Q: Which surface of the target does this antibody Fv cover? Here are the starting sequences.

Target, an Achromobacter carboxypeptidase regulatory-like domain-containing protein: MRAALLAAPLLLGGCIPYPAYKTLQPQARATVVDEQSRPLADARVILITSSYPYGRERWRDARRSGEEGVASFENHSEWRAESLMIHGRTIFFWNWCVEKPGYATYRTLLTSSDDFDARPTITLTPGSSQTCDDPGASKDRPPKP

Binder: VH: EVQLVESGGGLVQPGGSLRLSCAASGFSVSGNTVSWVRQAPGKGLEWVATISGSKGDTYYLDSVKGRFTISRDSSKNTLYLQMNSLRAEDTAVYYCAPLSYTSFHYWGQGTLVTVSS VL: DIQMTQSPSSLSASVGDRVTITCKASQNIITKVAWYQQKPGKAPKTLIYLISSLHTGVPSRFSGSGSGTDFTLTISSLQPEDFATYFCLQTKSYPYTFGQGTKVEIK

In silico complex, binder last:
């Protein structure tokens, strides 16, 4: 007599996938201005998507600000299979990086979506511009339209 | 590449004032939530104040509310803590650290504030 | 205010031992807990955030677990460089509060 079948439910309880609707990129709108609140055109505005816990899903979406200083980003959401286990879910979070020659580069370093401002007014200060490009970026799935 | 450098600590008498500075590089203080956390000598960590995100809402530990003011200057990329009406129990090393969700991922080296007669 | 109660306050263990530190919140903090390591004269370092997520560069011998009010930091095989004081932090609500700390001593 072997009771080996009683262990199987414990192994499957956290691994059963369920559909979840996940936002990979939020609808967002940055307004880029100088220190006098005048709009700055032709700033490179980058919305960076990152993921937790494994960090494998990372991509960026870039726009140039228009004459009103505005750069707009569309929502990208999709259905995914996820698990109730703590590491079976993907948590997305977002960051801004804004560069323009003659201005110090603006960047955030958030690690959660709770603090993300989807509609920021970003003031650039005079200074040395540094690239928003990440030389160590892993392969990421690009945003879907 | 993220760096935080605190300064402005020192010896001050009770009732005195100090302004702490935290010069940041590698991120923008005006676009992030940044906090002051203190540690009395030989004691644990205590959160003191936070200025949040691009909106700039401020939050304070009850025992410092009304005496301390957190602020920032985006042109200098610097966080400040104005400390007035200092008391002996404010003696601590003061750290500045950006906060995200559940963690202070980067810390400065700290600046010591000593309040004694 | 949410109190974070760590236990033990200190412990002694040998290199290679499994070390467990617990933190109990006075209210449900969902997943909003982090763990820090601090060595004498140094600023704290993030080990774990969101219950169980390793911060970049943290060795895999560190792990976190728990839910709701009861949380655990585990060091699976203690190394000499793990001499430190460990703190939990809740960020569910202001004021943010740390546990009182756990000093880990070797031998």
């Amino acid at each position: 007599m072997r009771a080996a079948l009683l262990a199987a439910p414990l192994l499957l309880g956290g691994c059963i996938p369920y559909p979840a609707y996940k936002t990979l990129q939020p609808q967002a709108r940055a307004t880029v201005v100088d220190e006098q609140s005048r709009p700055l055109a032709d700033a490179r505005v980058i919305l960076i998507t990152s993921s937790y816990p494994y960090g494998r899903e990372r991509w960026r979406d870039a726009r140039r600000s228009g004459e009103e200083g505005v750069a707009s980003f569309e929502n990208h959401s999709e259905w995914r299979a996820e698990s109730l286990m703590i590491h079976g879910r993907t948590i997305f979070f977002w960051n801004w990086c804004v560069e323009k020659p003659g201005y110090a580069t603006y960047r955030t370093l958030l690690t959660s979506s709770d603090d993300f401002d989807a509609r920021p007014t970003i003031t650039l200060t005079p200074g040395s511009s540094q690239t928003c490009d990440d030389p160590g970026a892993s392969k990421d799935r690009p945003p879907k339209p | 590449e993220v760096q935080l450098v605190e300064s402005g600590g020192g010896l001050v008498q009770p009732g005195g004032s100090l302004r702490l500075s935290c010069a940041a590089s590698g991120f923008s203080v005006s676009g992030n939530t940044v906090s002051w956390v203190r540690q009395a000598p030989g004691k644990g960590l205590e959160w003191v104040a936070t200025i949040s995100g691009s909106k700039g809402d401020t939050y304070y530990l009850d025992s410092v509310k009304g005496r301390f003011t957190i602020s920032r200057d985006s042109s200098k990329n610097t966080l400040y803590l104005q400390m007035n009406s200092l008391r002996a129990e404010d003696t601590a090393v003061y750290y500045c650290a950006p906060l995200s969700y559940t963690s202070f991922h980067y810390w400065g080296q700290g600046t010591l504030v000593t309040v004694s007669s | 205010d949410i109190q974070m109660t760590q236990s033990p306050s200190s412990l002694s263990a040998s290199v290679g031992d499994r070390v467990t530190i617990t933190c109990k919140a006075s209210q449900n903090i969902i997943t909003k807990v982090a763990w820090y390591q601090q060595k004498p004269g140094k600023a704290p370092k993030t080990l774990i955030y969101l219950i169980s997520s390793l911060h970049t560069g943290v060795p895999s011998r560190f792990s976190g677990s728990g839910s709701g009010t009861d949380f655990t930091l585990t060091i699976s095989s203690l190394q000499p460089e793990d001499f430190a004081t460990y703190f939990c932090l809740q960020t569910k609500s202001y004021p943010y509060t740390f546990g009182q700390g756990t000093k880990v001593e070797i031998k």

A: The heavy chain (HC) lies along a strand and the following loop, from target Y106 to D117. The light chain (LC) reaches that loop and a patch around target Y52. Binder residues carry HC or LC, and numbering runs sequentially along each chain. All structures and outcomes here come from computational prediction, not from an assay.

Q: Is HC S30I something I'd regret ordering, binding-wise?

A: Probably; predicted binding gets worse. The serine grazes target Y106, whereas isoleucine finds no stable contact. Elsewhere, LC S52 loses its hydrogen bond to target H87. Serine stays.

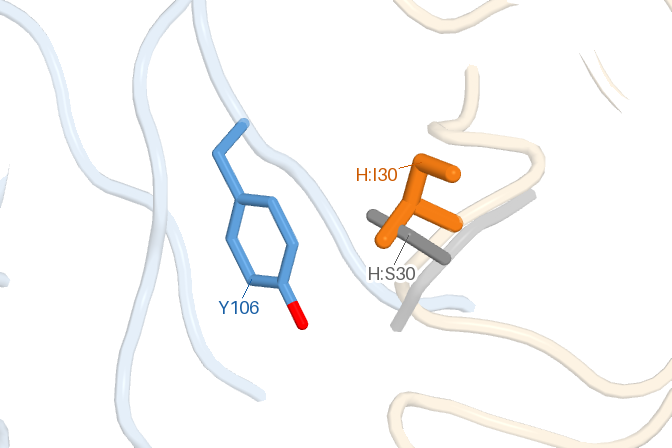
HC S30I beside target Y106, with the old side chain gray, the new one orange and target residues blue. Throughout, dashed lines are the polar contacts of just the one model drawn; the text follows the consensus of the predictions, so the two can differ.

Q: Is HC L99T harmful or helpful to the complex?

A: Helpful, by prediction, making this the best design so far. Leucine only brushes target D115 and threonine has no lasting contact, but the HC G26 backbone gains a hydrogen bond to target R107. The benefit may be indirect, through loop positioning.

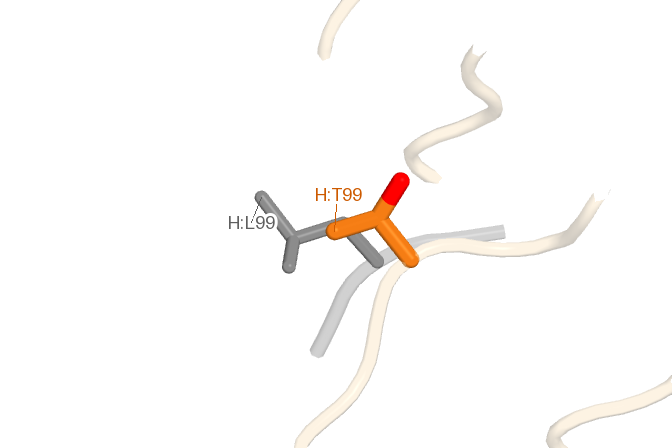
HC L99T, with no target residue near enough to draw.

Q: Is complex formation favoured or disfavoured by HC S30M+G31N+N32F+S103L?

A: Strongly disfavoured in the prediction, so the variant is dropped. No reliable pose emerges. HC N32 had hydrogen-bonded to the backbone of target R107 and L109, which phenylalanine's side chain cannot do, though no single substitution can be blamed.

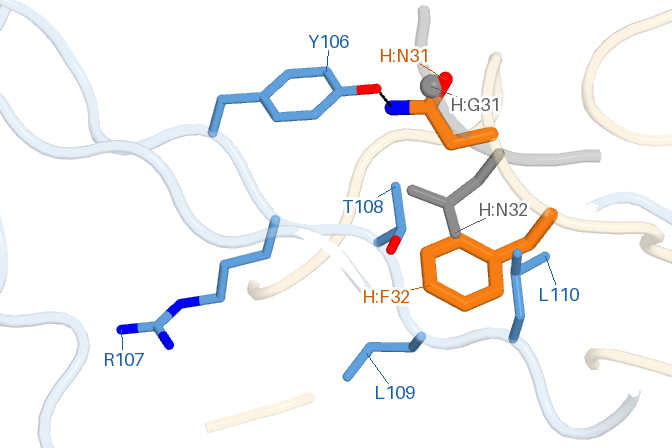
HC G31N+N32F with target Y106 through L110.

Q: If we introduce HC Y101T, should we expect the binder to improve?

A: Yes, improvement is expected, and it is kept. Tyrosine rests against target S112; threonine hydrogen-bonds to target S112 and D114 and packs against the latter. A hydroxyl on a short side chain seems better matched to this polar loop.

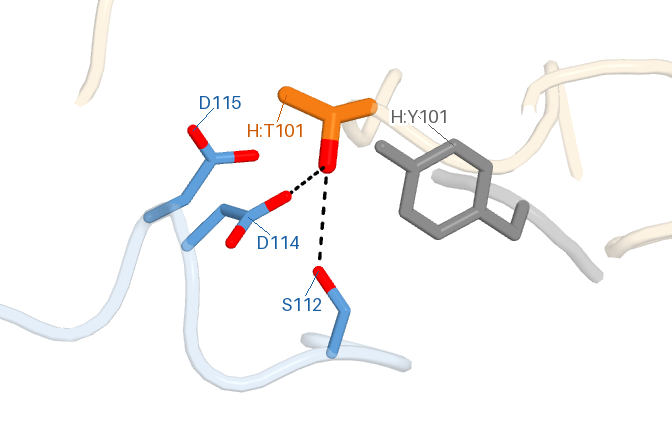
HC Y101T near target S112, D114 and D115, with the old binder overlaid on the new pose.

Q: Would I regret ordering HC S28N?

A: Probably; modelled binding weakens, so serine stays. Both residues lie against target Y106 and hydrogen-bond to the target R107 backbone, and HC S54 even gains packing against target D117. The contacts don't explain the decline.

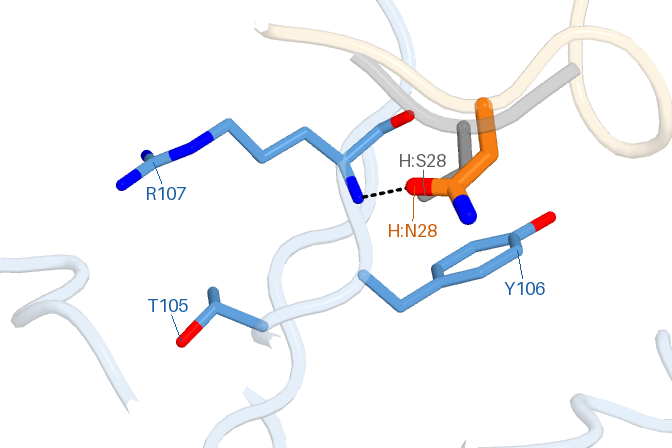
HC S28N with target T105, Y106 and R107.

Q: Does HC S30R harm or help the complex?

A: It is predicted to harm it and is discarded. Like isoleucine, arginine gives up the faint contact with target Y106 without replacing it, suggesting that a small residue fits better here.

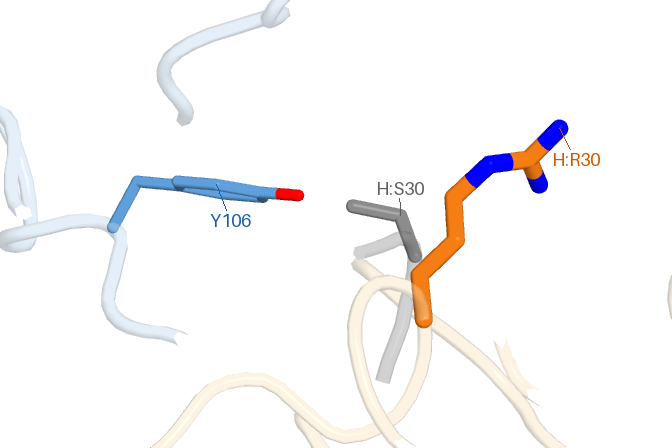
HC S30R beside target Y106.

Q: Does HC S28G favour or disfavour complex formation?

A: It strongly disfavours it in the model and is rejected. Glycine keeps the main-chain hydrogen bond with target R107, but loses serine's side-chain bond to that residue and its packing against target Y106. Added flexibility may also loosen the loop.

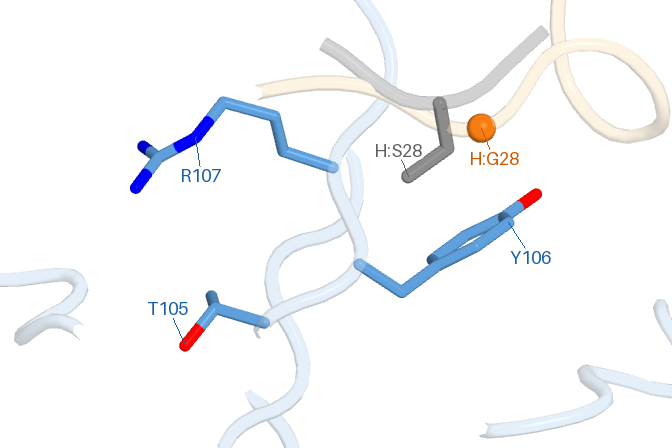
HC S28G with target T105, Y106 and R107.

Q: Should we expect an improvement from HC G31F?

A: No, expect a steep decline, so glycine stays. It sits lightly against target Y106 and T108, and with phenylalanine the binder cannot be placed with confidence. There is probably no room for a ring.

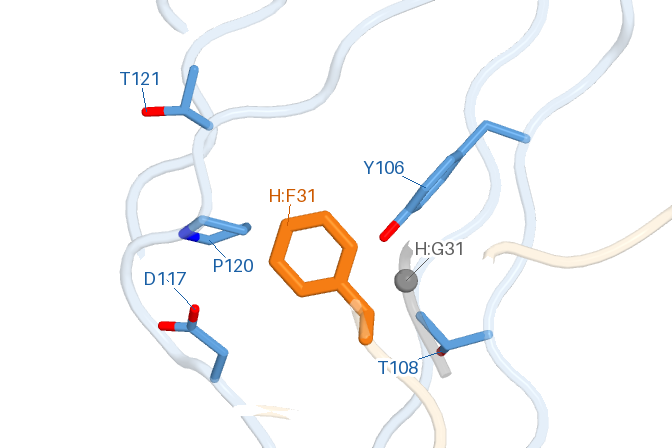
HC G31F among target Y106, T108, D117 and P120.

Q: Is HC S28N+S54G+Y106F + LC Y49F an order I'd regret?

A: Probably; predicted binding is far worse, and none of it is kept. HC S54G removes a hydrogen bond to target D117, while the other positions retain their contacts. That loss may matter, but HC S28N is already unfavourable alone.

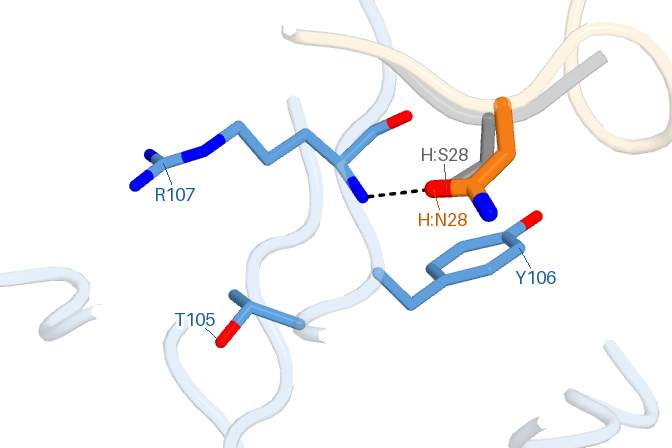
HC S28N beside target T105, Y106 and R107.

Q: Is HC Y106A harmful or helpful?

A: Neither; it is predicted to be roughly neutral, and tyrosine stays. Alanine loses the ring's packing against target L109, so that contact appears dispensable.

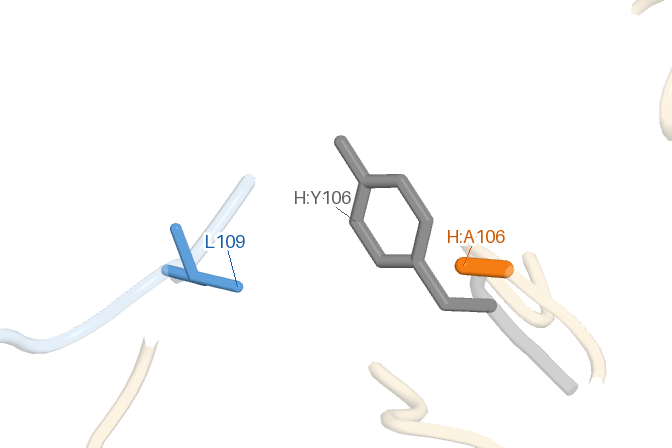
HC Y106A beside target L109.

Q: Is complex formation favoured or disfavoured by HC S28T+T102Q+F104K?

A: Favoured, by prediction, and this becomes the best design so far. At HC 102, threonine's hydrogen bond to target T111 gives way to main-chain pairing with target L109, a bond to the target L110 backbone, and packing against target L109 and T111. HC T28 preserves serine's contacts, and HC 104 stays unengaged.

The pose also shifts. HC T33 gains a hydrogen bond to target D115, HC S100 bonds to target T111 through its backbone instead of its side chain, and HC T101 loses its bonds to target S112 and D114. Glutamine's reach plausibly helps, but its effect isn't isolated.

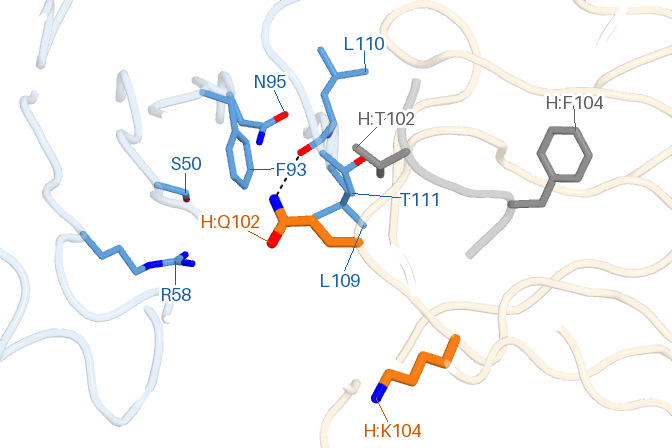
HC T102Q+F104K near target F93, N95 and L109 through T111, with the old binder overlaid on the new pose.

Q: If we introduce HC T33K+S100N + LC L50I, should the binder improve?

A: No, expect no meaningful change, so the variant is set aside. HC K33 turns a hydrogen bond with target D115 into a salt bridge. HC N100 also bonds to that aspartate but loses some backbone bonding to target T111. LC I50 keeps touching target Y52 and adds T111. Gains and losses may cancel.

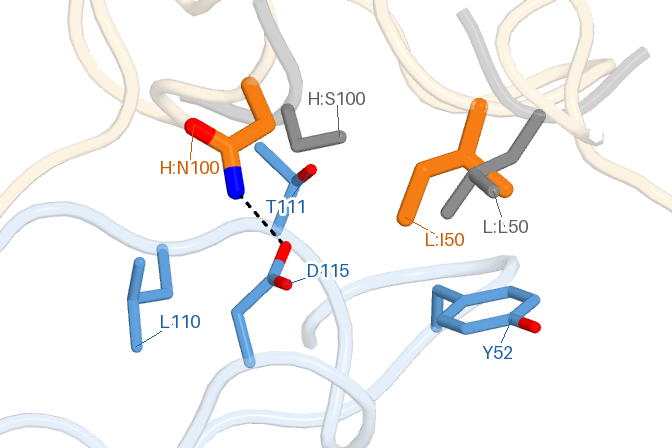
HC S100N + LC L50I with target Y52, L110, T111 and D115.

Q: Would I regret ordering HC T99I+S100K + LC T31D+Y49N?

A: No, predicted binding improves, and all four carry forward. HC K100 keeps the backbone bonds to target T111 and adds salt bridges to target D114 and D115. HC 99 still has no stable contact, while LC D31 newly grazes target I91, and LC N49 target Y52 and T111. Charge pairing with the acidic loop is a likely contributor, though the substitutions cannot be separated.

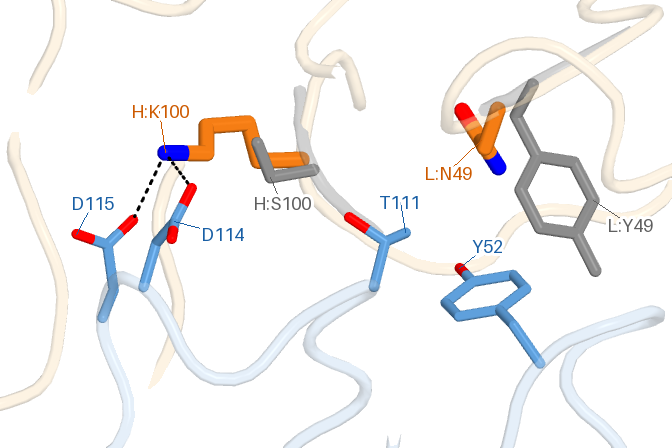
HC S100K + LC Y49N with target Y52, T111, D114 and D115.

Q: Is HC G31E harmful or helpful to the complex?

A: Very harmful in the model, so glycine remains. Where glycine only skims the surface, glutamate presses against target T108 and L110 and bonds to the L109 backbone. The pose shifts: HC N32 and T33 gain contacts, but HC F27 leaves target L109, and HC T28 loses its packing with target Y106 and main-chain pairing with R107. Accommodating a side chain apparently pulls this loop out of register.

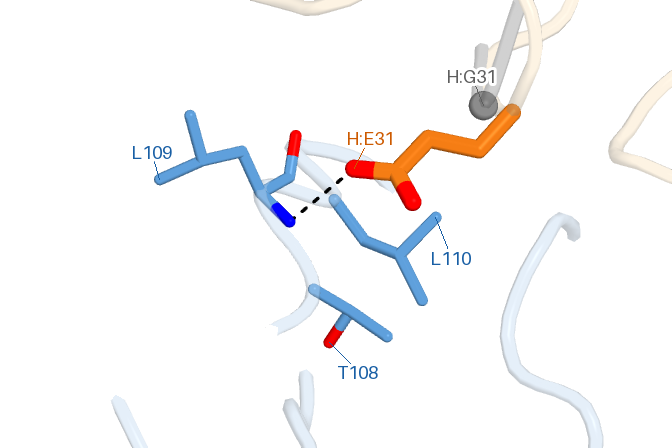
HC G31E near target T108, L109 and L110, with the old binder overlaid on the new pose.

Q: Does LC N49T favour or disfavour complex formation?

A: Neither; predicted formation is essentially unaffected, and asparagine stays. Threonine still brushes target Y52, losing only a marginal contact with target T111.

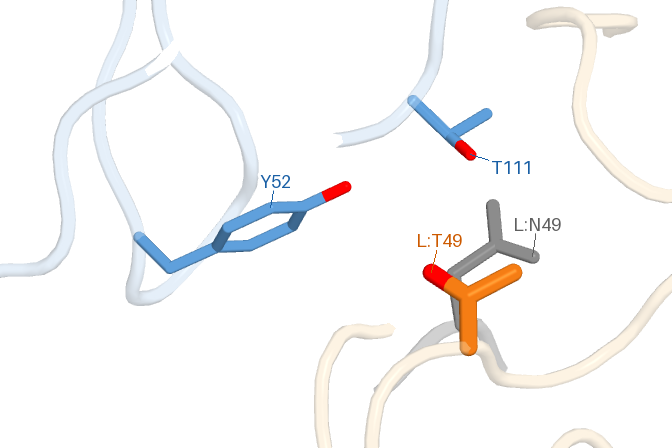
LC N49T with target Y52 and T111.

Q: Should we expect HC G26A+K100R + LC D31P+K32M to improve the binder?

A: No, expect a decline; it isn't adopted. HC R100 keeps the salt bridges and adds a bond to target S112, but loses main-chain pairing with target T111. LC M32 trades a salt bridge to target D114 for packing against S112, and LC P31 settles against target Y52 and I91. HC A26 loses glycine's faint contacts, and HC T28 its hydrogen bonds to target R107. The polar losses may outweigh the added packing.

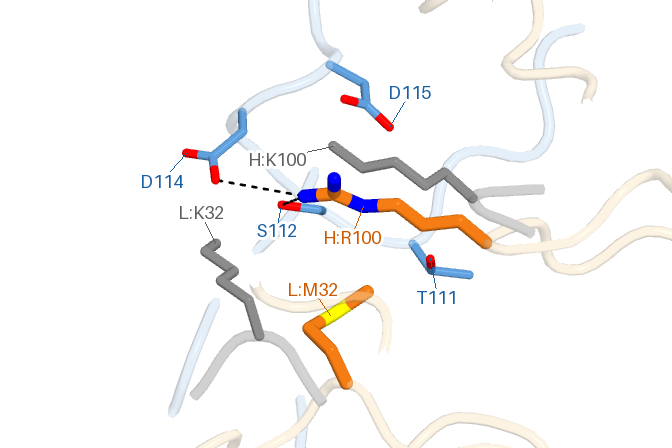
HC K100R + LC K32M with target T111, S112, D114 and D115.

Q: Is HC T58K something I'd regret ordering?

A: Not really; computed binding is about the same, and threonine stays. Neither residue holds a contact with the target.

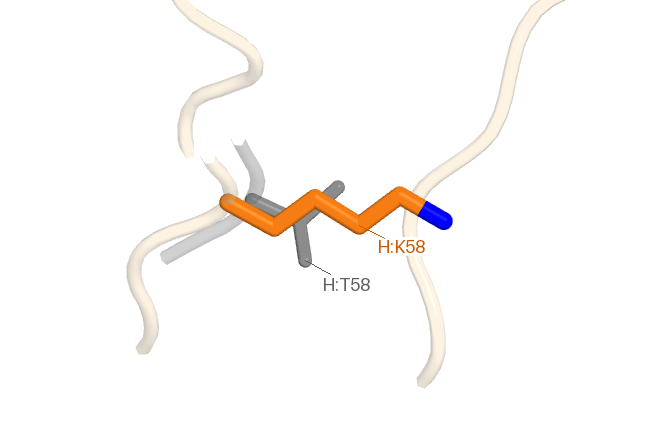
HC T58K, with no target residue near enough to draw.

Q: Which design is best overall?

A: The one carrying HC S28T+L99I+S100K+Y101T+T102Q+F104K + LC T31D+Y49N. It is predicted to bind far better than the start, with a confidently modelled interface.

Its sequence: VH: EVQLVESGGGLVQPGGSLRLSCAASGFTVSGNTVSWVRQAPGKGLEWVATISGSKGDTYYLDSVKGRFTISRDSSKNTLYLQMNSLRAEDTAVYYCAPIKTQSKHYWGQGTLVTVSS VL: DIQMTQSPSSLSASVGDRVTITCKASQNIIDKVAWYQQKPGKAPKTLINLISSLHTGVPSRFSGSGSGTDFTLTISSLQPEDFATYFCLQTKSYPYTFGQGTKVEIK

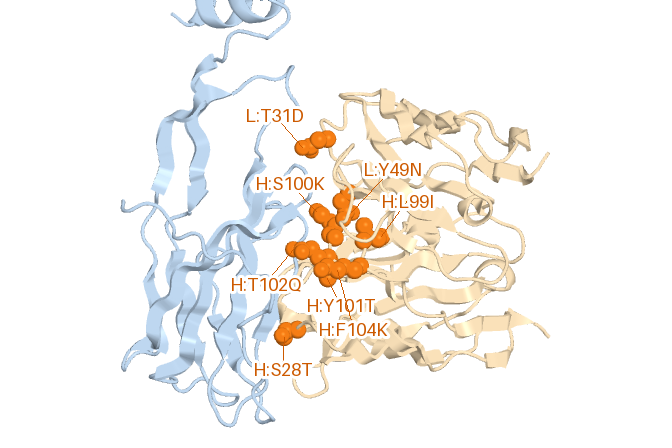
The whole final complex, target pale blue and binder pale orange, with side chains that differ from the start as orange spheres.

Q: What does this target want from a binder?

A: The predictions favour hydrogen bonding to the target backbone from R107 to T111, supplied by HC T28, N32, K100 and Q102. Suitable side chains are a small hydroxyl-bearing one at HC 28 and amides at HC 32 and 102, with threonine preferred to tyrosine at HC 101.

They also favour positive and polar partners for the acidic loop: HC K100 meets target D114 and D115, LC K32 meets target D114, and HC K55 meets target D117, supported by hydroxyls at HC 33 and 54. Hydrophobic packing comes from HC F27 against target L109 and LC L50 against target Y52. Several of these roles rest on contacts or grouped substitutions alone.

They argue against replacing glycine at HC 31, enlarging HC S30, or putting glycine or asparagine at HC 28. Extra contacts appear not to pay when they cost the main-chain pairing with the target.